Our target was RsfS, a bacterial ribosomal silencing factor that keeps the two ribosomal subunits from joining. The site spanned helices, strands and loops, and mixed aromatic and aliphatic side chains with polar ones. The binder was an antibody Fv.

The target sequence: MKKKISLKAAISKKAMNISLLDLRGFSNFTDYFLIMSGSSDRHTQAIAQEILTKMKEHGYSPIGIEGFNQGHWILLDYGDLVIHIFFEPIRAYYDLEGLWIEVPRIDWQKLYSLKGED

The starting antibody: VH: QVQLQESGPGLVKPSETLSLTCTVSGFDMIYYFWHWVRQAPGKGLEWLGVITALGPTSYNTPFTSRLTISVDTSKNQFSLKLSSVTAADTAVYYCARSLALVIDHWGQGTLVTVSS VL: EIVLTQSPDFQSVTPKEKVTITCRASQSIYDLLHWYQQKPDQSPKLLIKHATTLVSGIPSRFSGSGSGTDFTLTINSLEAEDAATYYCQQSLRFPFTFGQGTKLEIK

The predicted pose of the binder on its target:
């Protein structure tokens, strides 16, 4: 439920380079990382705000928010889902694919287009 | 409340391996970056490297051949091994946590002296 | 590798004075610069994140400014407890790098 709501919100704001990481079996505290990029600090903030708005409409509030005011690396912690929104050049410098290379990826495009539960 | 605590031997002989452990309490390690930083006596801060809870690392260039950082999430610990030490490796060693590119928590530091 | 150069290396200051410490980066780091205070025999303590954002619990006499390559930490009425070494640090990319430090002492 959270994954689909946040994906729809992100796509509506033209979030780029979306990856959904399956952390089940790797973490006791969270099940998924949802990672995406914006083209500017304003764009990342717009994506984050839309996610916050749509999640709140469905009764979900974050446990924590970091980096929103700067827009360089915004983290939205929803417990079982942690959302990372990067200003794209920051994401490129850190080579995030290399840092989490062992984590299985979920085909989020199939999840986005399907009706139903996660 | 997040707390980080370094532990390990305070004295290491030259040519041997310096080994430290950082114990983390109060948080799941999975979405933070875990750093080692050192400070030689009277000198500035030197970043050594970072690990994520899943194992991937990035090391500062001078240390790539001698440094190993590892993590054991079942014990909420991450560790440093620095091989072939010399007197130049005498320093206070800090473990640290970063969130969204900001180091926001530091351990108390532990002095490691390399001496015969 | 991104080099951070602080100025001055050392400053002896009178209480109540305004103190300015600069940090220059070898390339643009946007606002990904952070300031730490380190008192003798203590761990570094985060003061300012993202160049300008004061961390909760830090006195308002501390402020940060700048972006790109030129950054400034300001203490607007120095207190005796502010005697410490101050470091800037960049987080644009690994390896993270620190400035060489600026030591403030009280006259």
């Amino acid at each position: 439920m959270k994954k689909k709501i946040s994906l729809k919100a992100a796509i509506s704001k033209k979030a780029m380079n979306i990856s959904l990481l399956d952390l089940r079996g790797f973490s006791n505290f969270t099940d998924y990382f949802l990672i995406m990029s914006g083209s500017s600090d304003r764009h990342t903030q717009a994506i984050a705000q839309e996610i916050l708005t749509k999640m709140k409409e469905h009764g979900y509030s974050p446990i924590g928010i970091e980096g929103f005011n700067q827009g360089h690396w915004i983290l939205l912690d929803y417990g079982d889902l942690v959302i990372h929104i990067f200003f794209e050049p920051i994401r490129a410098y850190y080579d995030l694919e290399g840092l989490w290379i062992e984590v299985p990826r979920i085909d989020w495009q199939k999840l986005y287009s399907l009706k139903g539960e996660d | 409340q997040v707390q980080l605590q370094e532990s390990g031997p305070g004295l290491v002989k030259p040519s041997e391996t310096l080994s430290l452990t950082c114990t983390v309490s109060g948080f799941d390690m999975i979405y933070y970056f875990w750093h080692w930083v050192r400070q030689a006596p009277g000198k500035g801060l030197e970043w050594l490297g970072v690990i994520t809870a899943l194992g991937p690392t990035s090391y500062n260039t001078p240390f790539t051949s001698r440094l190993t950082i590892s993590v054991d999430t079942s014990k909420n610990q991450f560790s440093l091994k620095l091989s072939s030490v010399t007197a130049a490796d005498t320093a206070v060693y800090y473990c640290a946590r970063s969130l969204a590119l900001v180091i926001d928590h530091w351990g108390q530091g532990t002095l490691v002296t390399v001496s015969s | 590798e991104i080099v951070l150069t602080q100025s001055p290396d050392f400053q002896s200051v009178t209480p109540k004075e305004k103190v300015t410490i600069t940090c220059r980066a070898s390339q643009s780091i946007y606002d990904l610069l952070h300031w730490y205070q380190q008192k003798p025999d203590q761990s570094p303590k985060l003061l300012i994140k993202h160049a300008t954002t004061l961390v909760s619990g830090i006195p308002s006499r501390f402020s940060g400014s700048g972006s790109g390559t030129d950054f400034t930490l300001t203490i607007n009425s120095l207190e005796a407890e502010d005697a410490a070494t101050y470091y800037c640090q960049q987080s644009l990319r690994f390896p993270f790098t620190f400035g060489q430090g600026t030591k403030l002492e009280i006259k």

All the structures and binding effects I describe came from computational prediction, and none was measured at the bench. I mark heavy-chain residues H: and light-chain residues L:, leaving the target's without a prefix. Numbering runs sequentially along each chain, not by an antibody scheme. Each mutant was built on, and compared with, the best design so far, which I call the incumbent.

## Mutant 1: H:F33L

We began in CDR-H1, where leucine replaced H:Phe33, a ring resting on Trp73 and Leu99. What H:F33L produced was weaker predicted binding, so the starting design stayed. The mutant could not be placed confidently on the target, and I can only suggest that leucine filled the space less well.

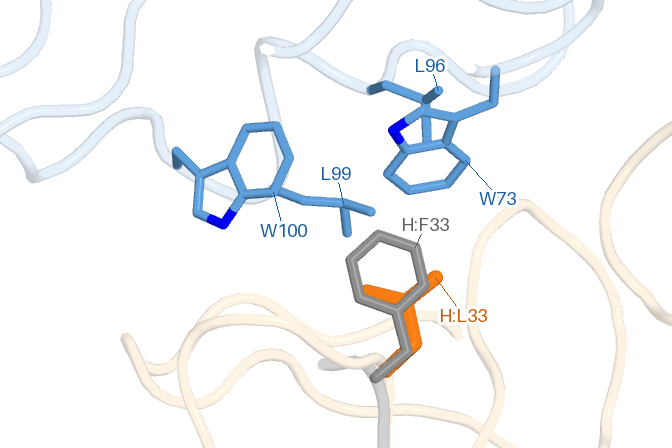
H:F33L near Trp73, Leu96, Leu99 and Trp100, with the old side chain gray, the new one orange and target residues blue, as in every close-up. Here and below, any dashes link polar atoms that lie close in one sampled model; the discussion ignores those that don't recur across predictions.

## Mutant 2: L:S91T

Threonine replaced L:Ser91 in CDR-L3, whose backbone hydrogen-bonded to Tyr94. Basically, this pushed modelled binding downward, and serine was kept. Again no reliable complex emerged. Perhaps the branched side chain disturbed the loop presenting that backbone.

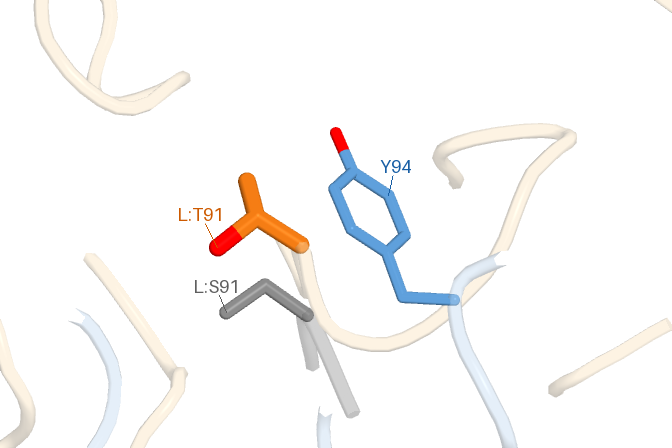
L:S91T beside the target's Tyr94.

## Mutant 3: H:P56G

In CDR-H2, H:Pro56 lay against Leu99 and was changed to glycine. Scored against the target, this mutant showed a large gain in predicted affinity and became the incumbent. Glycine itself only grazed Gly98 and Leu99, but H:Phe33 now reached Tyr94, and H:Thr52 reached Trp100. Removing the rigid proline probably let those residues settle closer to the target.

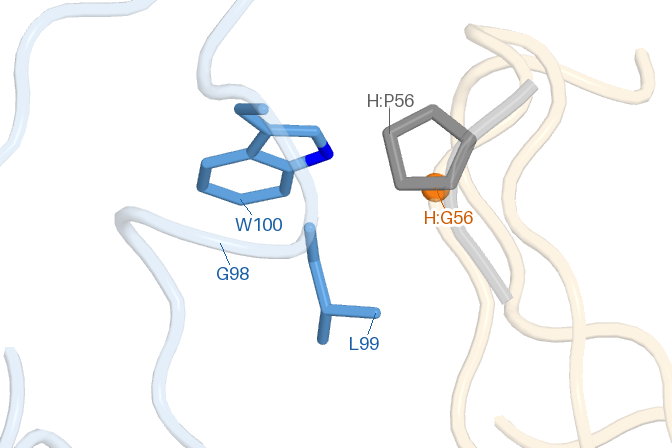
H:P56G with Gly98, Leu99 and Trp100.

## Mutant 4: L:T53S

Serine replaced L:Thr53 of CDR-L2, which in the incumbent just brushed Gln70. The result was essentially unaltered computed binding, and the incumbent stood. Serine made the same faint contact, suggesting that threonine's methyl group contributed little.

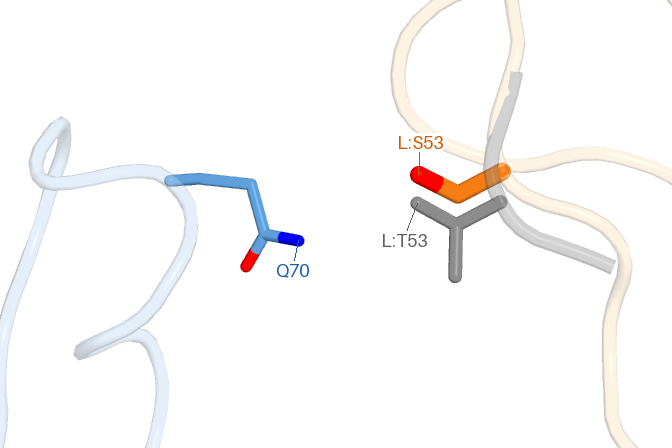
L:T53S next to Gln70.

## Mutant 5: H:F33Y

H:Phe33, by now nestled against Trp73, Tyr94 and Leu99, became tyrosine. This pushed predicted binding sharply downward and was not kept. The ring still met Trp73 and Leu99 but lost Tyr94. A buried hydroxyl needs both room and a hydrogen-bond partner, and this largely hydrophobic patch may have offered neither.

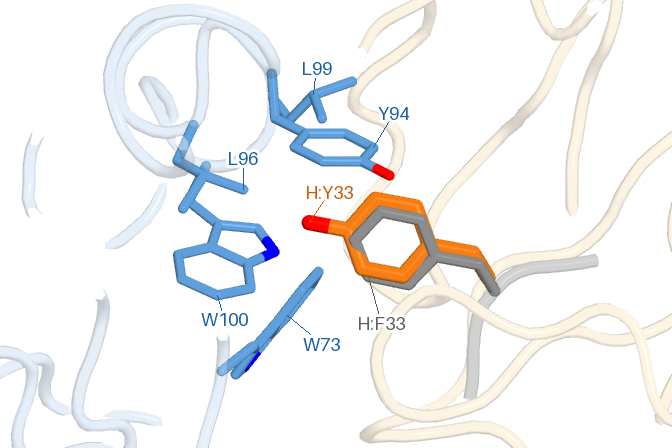
H:F33Y among Trp73, Tyr94, Leu96, Leu99 and Trp100.

## Mutant 6: H:F33L

Leucine was tried again in place of that phenylalanine and its three contacts, this time with H:Gly56 present. The verdict was a loss in predicted affinity, so phenylalanine remained. Leucine held on to Trp73 alone, apparently too small to bridge the patch as the ring had.

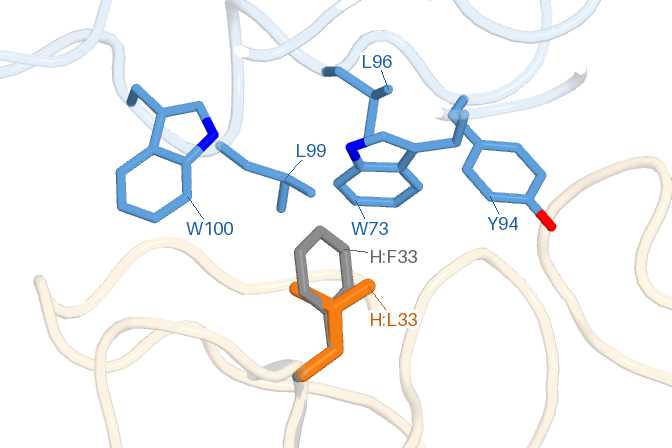
H:F33L among Trp73, Tyr94, Leu96, Leu99 and Trp100.

## Mutant 7: H:T52Y

Tyrosine replaced H:Thr52, which sat against Leu99 and Trp100 in CDR-H2. What this produced was far weaker modelled binding, and it was dropped. There was no trustworthy arrangement to inspect, but a large ring plausibly could not fit where threonine already touched the target.

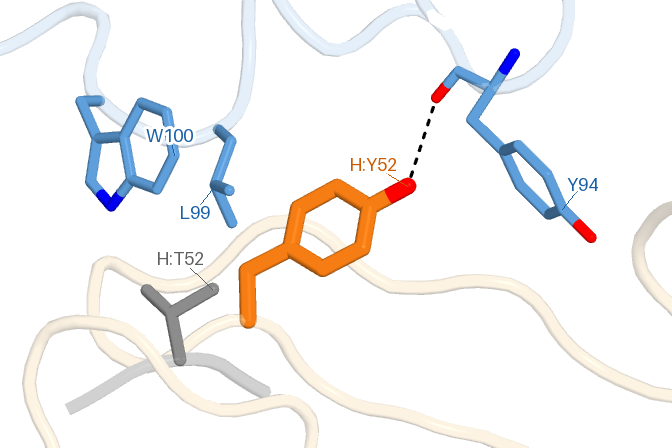
H:T52Y with Tyr94, Leu99 and Trp100.

## Mutant 8: H:G56W

H:Gly56, in glancing contact with Gly98 and Leu99, became tryptophan. This drove expected binding far down, and glycine stayed. The complex was too uncertain to read for contacts. Since glycine outranked both proline and tryptophan, I infer that this position needed little bulk, a flexible backbone, or both.

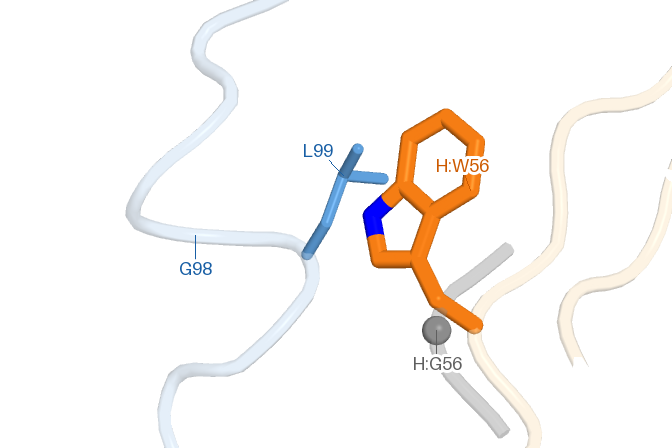
H:G56W beside Gly98 and Leu99.

## Mutant 9: L:F96L

In CDR-L3, leucine replaced L:Phe96, which leaned on Tyr94. Against the target, the mutant showed a loss in computed affinity and was set aside. Leucine found no consistent partner. Although L:Phe94 picked up Leu99, H:Phe33 lost Tyr94, H:Thr52 lost Trp100 and H:Leu101 lost Ile90. In this background, the ring seemed to help seat the heavy chain too.

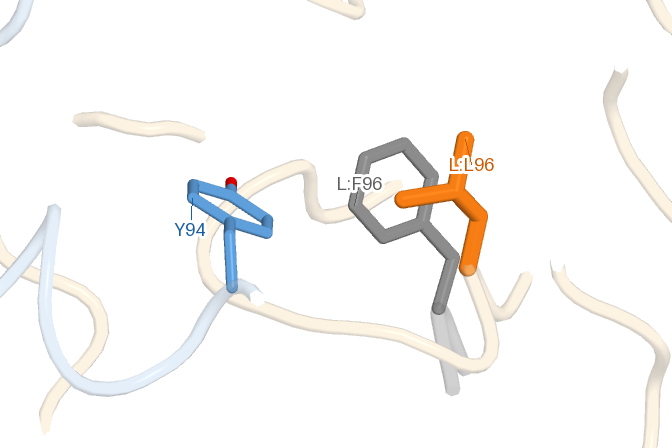
L:F96L next to Tyr94.

## Mutant 10: H:S98Q

H:Ser98 in CDR-H3 had no lasting contact with the target and was changed to glutamine. The substitution produced tighter predicted binding, giving us a new incumbent that also carried H:P56G. Glutamine hydrogen-bonded to Tyr94. Its longer side chain presumably carried a polar group across a gap that serine could not span.

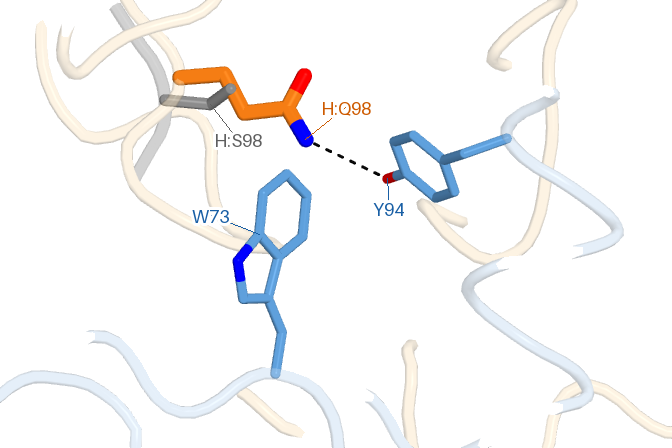
H:S98Q with Trp73 and Tyr94.

## Mutant 11: L:F96L

With H:Gln98 in place, L:Phe96 still rested on Tyr94, and leucine was substituted once more. Basically, it moved predicted binding nowhere, and the incumbent held. Leucine scarcely reached Tyr94, and L:Leu32 lost Ile90. Why the different outcome? Possibly glutamine's hydrogen bond now secured Tyr94, making the ring less necessary. The cost of a substitution can depend on what else is present.

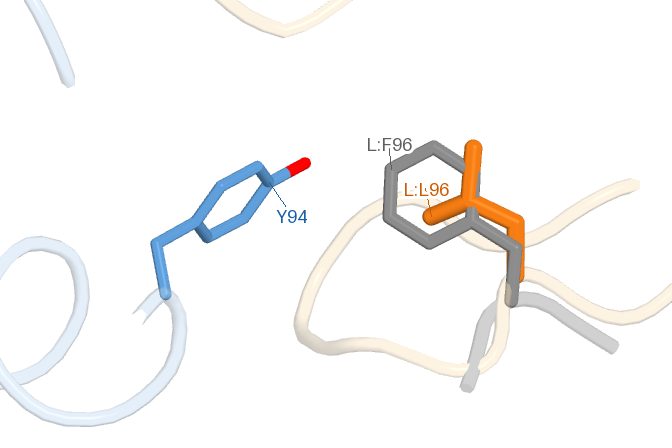
L:F96L and the target's Tyr94.

## Mutant 12: H:L54I

H:Leu54 of CDR-H2, lodged among Leu23, Phe26, Trp100 and Val103, became isoleucine. The comparison showed no real change in modelled affinity, so leucine stayed. Isoleucine kept all those partners except Leu23, while a hydrogen bond from H:Thr52 to the Leu99 backbone disappeared. An equally sized hydrophobic group apparently served about as well despite those losses.

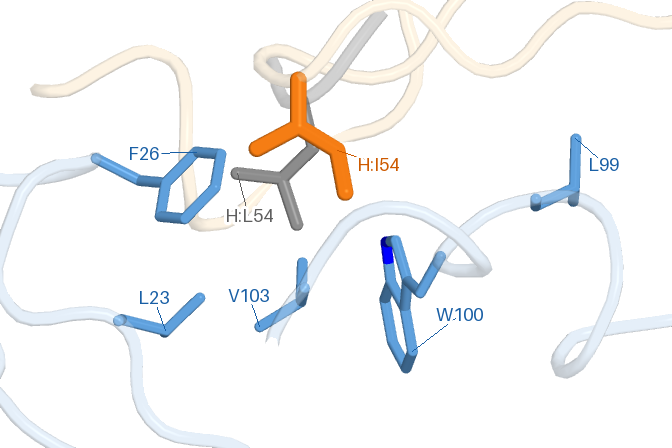
H:L54I among Leu23, Phe26, Leu99, Trp100 and Val103.

## Mutant 13: H:T57K

In the same loop, lysine replaced H:Thr57, which only skimmed Leu99. What this produced was much the same predicted binding, and it was not carried forward. Lysine lightly touched Glu97 and Leu99. Hydrogen bonds appeared from H:Ser58 to Glu97 and from H:Tyr31 to Asp77, and H:Phe33 gained Trp100. Meanwhile H:Thr52 lost Trp100 and its bond to the Leu99 backbone, and H:Leu54 lost Phe26. The gains and losses may simply have cancelled.

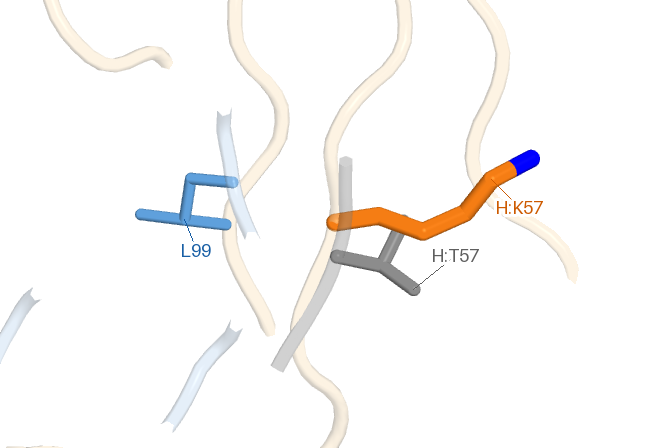
H:T57K beside Leu99.

## Mutant 14: H:L54F

Phenylalanine replaced H:Leu54 in the hydrophobic cluster of Leu23, Phe26, Trp100 and Val103. This pushed computed binding upward, and the mutant became the incumbent. The ring retained those partners and added the target's own Phe33, probably filling the space more fully than leucine or isoleucine. Elsewhere, H:Tyr31 hydrogen-bonded to Thr30 and H:Phe33 gained Leu96 and Trp100, though H:Ile30 left the target's Phe33, and both H:Leu101 and L:Leu32 left Ile90.

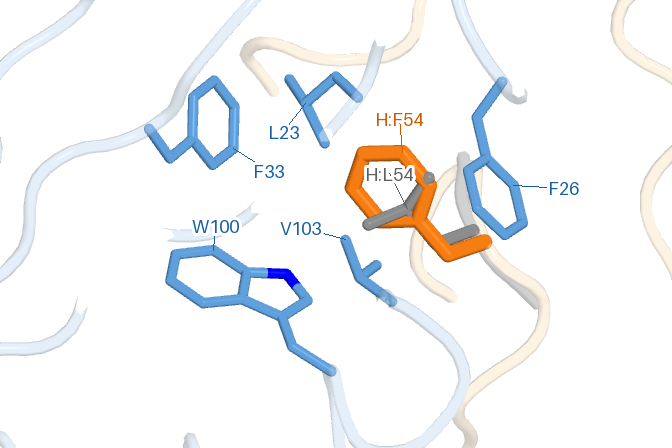
H:L54F among the target's Leu23, Phe26, Phe33, Trp100 and Val103.

## Mutant 15: L:F94L

L:Phe94 in CDR-L3, which lay against the target's Tyr94, became leucine. Scored against the target, it showed no appreciable change in predicted affinity, and the incumbent remained. Leucine preserved the contact, so a nonaromatic hydrophobic side chain seemed sufficient here.

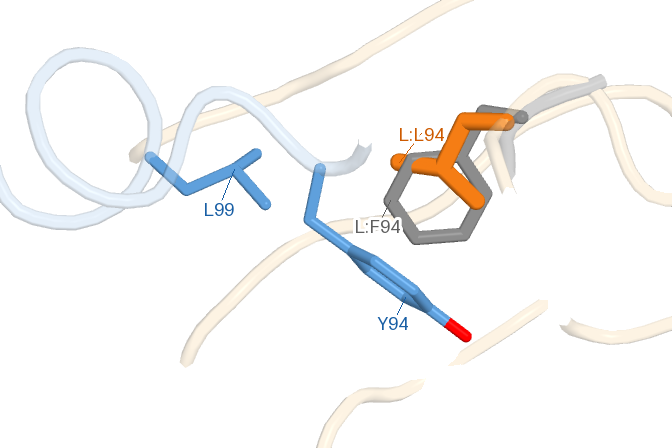
L:F94L with the target's Tyr94 and Leu99.

## The design and its interface

The best design overall was mutant 14, carrying H:P56G/H:S98Q/H:L54F. Its predicted binding ranked far above that of the starting antibody, and its interface was modelled with confidence.

Its sequence: VH: QVQLQESGPGLVKPSETLSLTCTVSGFDMIYYFWHWVRQAPGKGLEWLGVITAFGGTSYNTPFTSRLTISVDTSKNQFSLKLSSVTAADTAVYYCARQLALVIDHWGQGTLVTVSS VL: EIVLTQSPDFQSVTPKEKVTITCRASQSIYDLLHWYQQKPDQSPKLLIKHATTLVSGIPSRFSGSGSGTDFTLTINSLEAEDAATYYCQQSLRFPFTFGQGTKLEIK

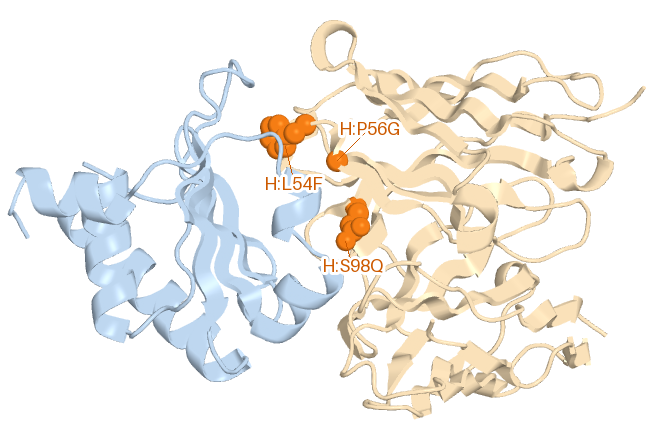
The whole final complex, with the target pale blue, the antibody pale orange and the side chains that differ from the start as orange spheres.

So what did this target want? The predictions favored well-fitted hydrophobic rings at two heavy-chain positions: H:Phe33 across Trp73, Tyr94, Leu96, Leu99 and Trp100, and H:Phe54 in the cluster around Phe26 and Val103. Nearby they favored small residues, with H:Thr52 hydrogen-bonding to the Leu99 backbone and H:Gly56 apparently letting the loop settle.

They also favored surrounding the target's Tyr94, with hydrogen bonds from H:Gln98 and the L:Ser91 backbone, and hydrophobic contact from H:Leu101, L:Phe94 and L:Phe96. Leucine was tolerated in place of either light-chain ring, though at L:Phe96 only once H:Gln98 was present. The substitutions tried at the fringe, at L:Thr53 and H:Thr57, made little difference.

What the predictions advised against was a bulky ring in place of H:Thr52, proline or tryptophan in place of H:Gly56, branching at L:Ser91, and either shrinking H:Phe33 or giving it a hydroxyl.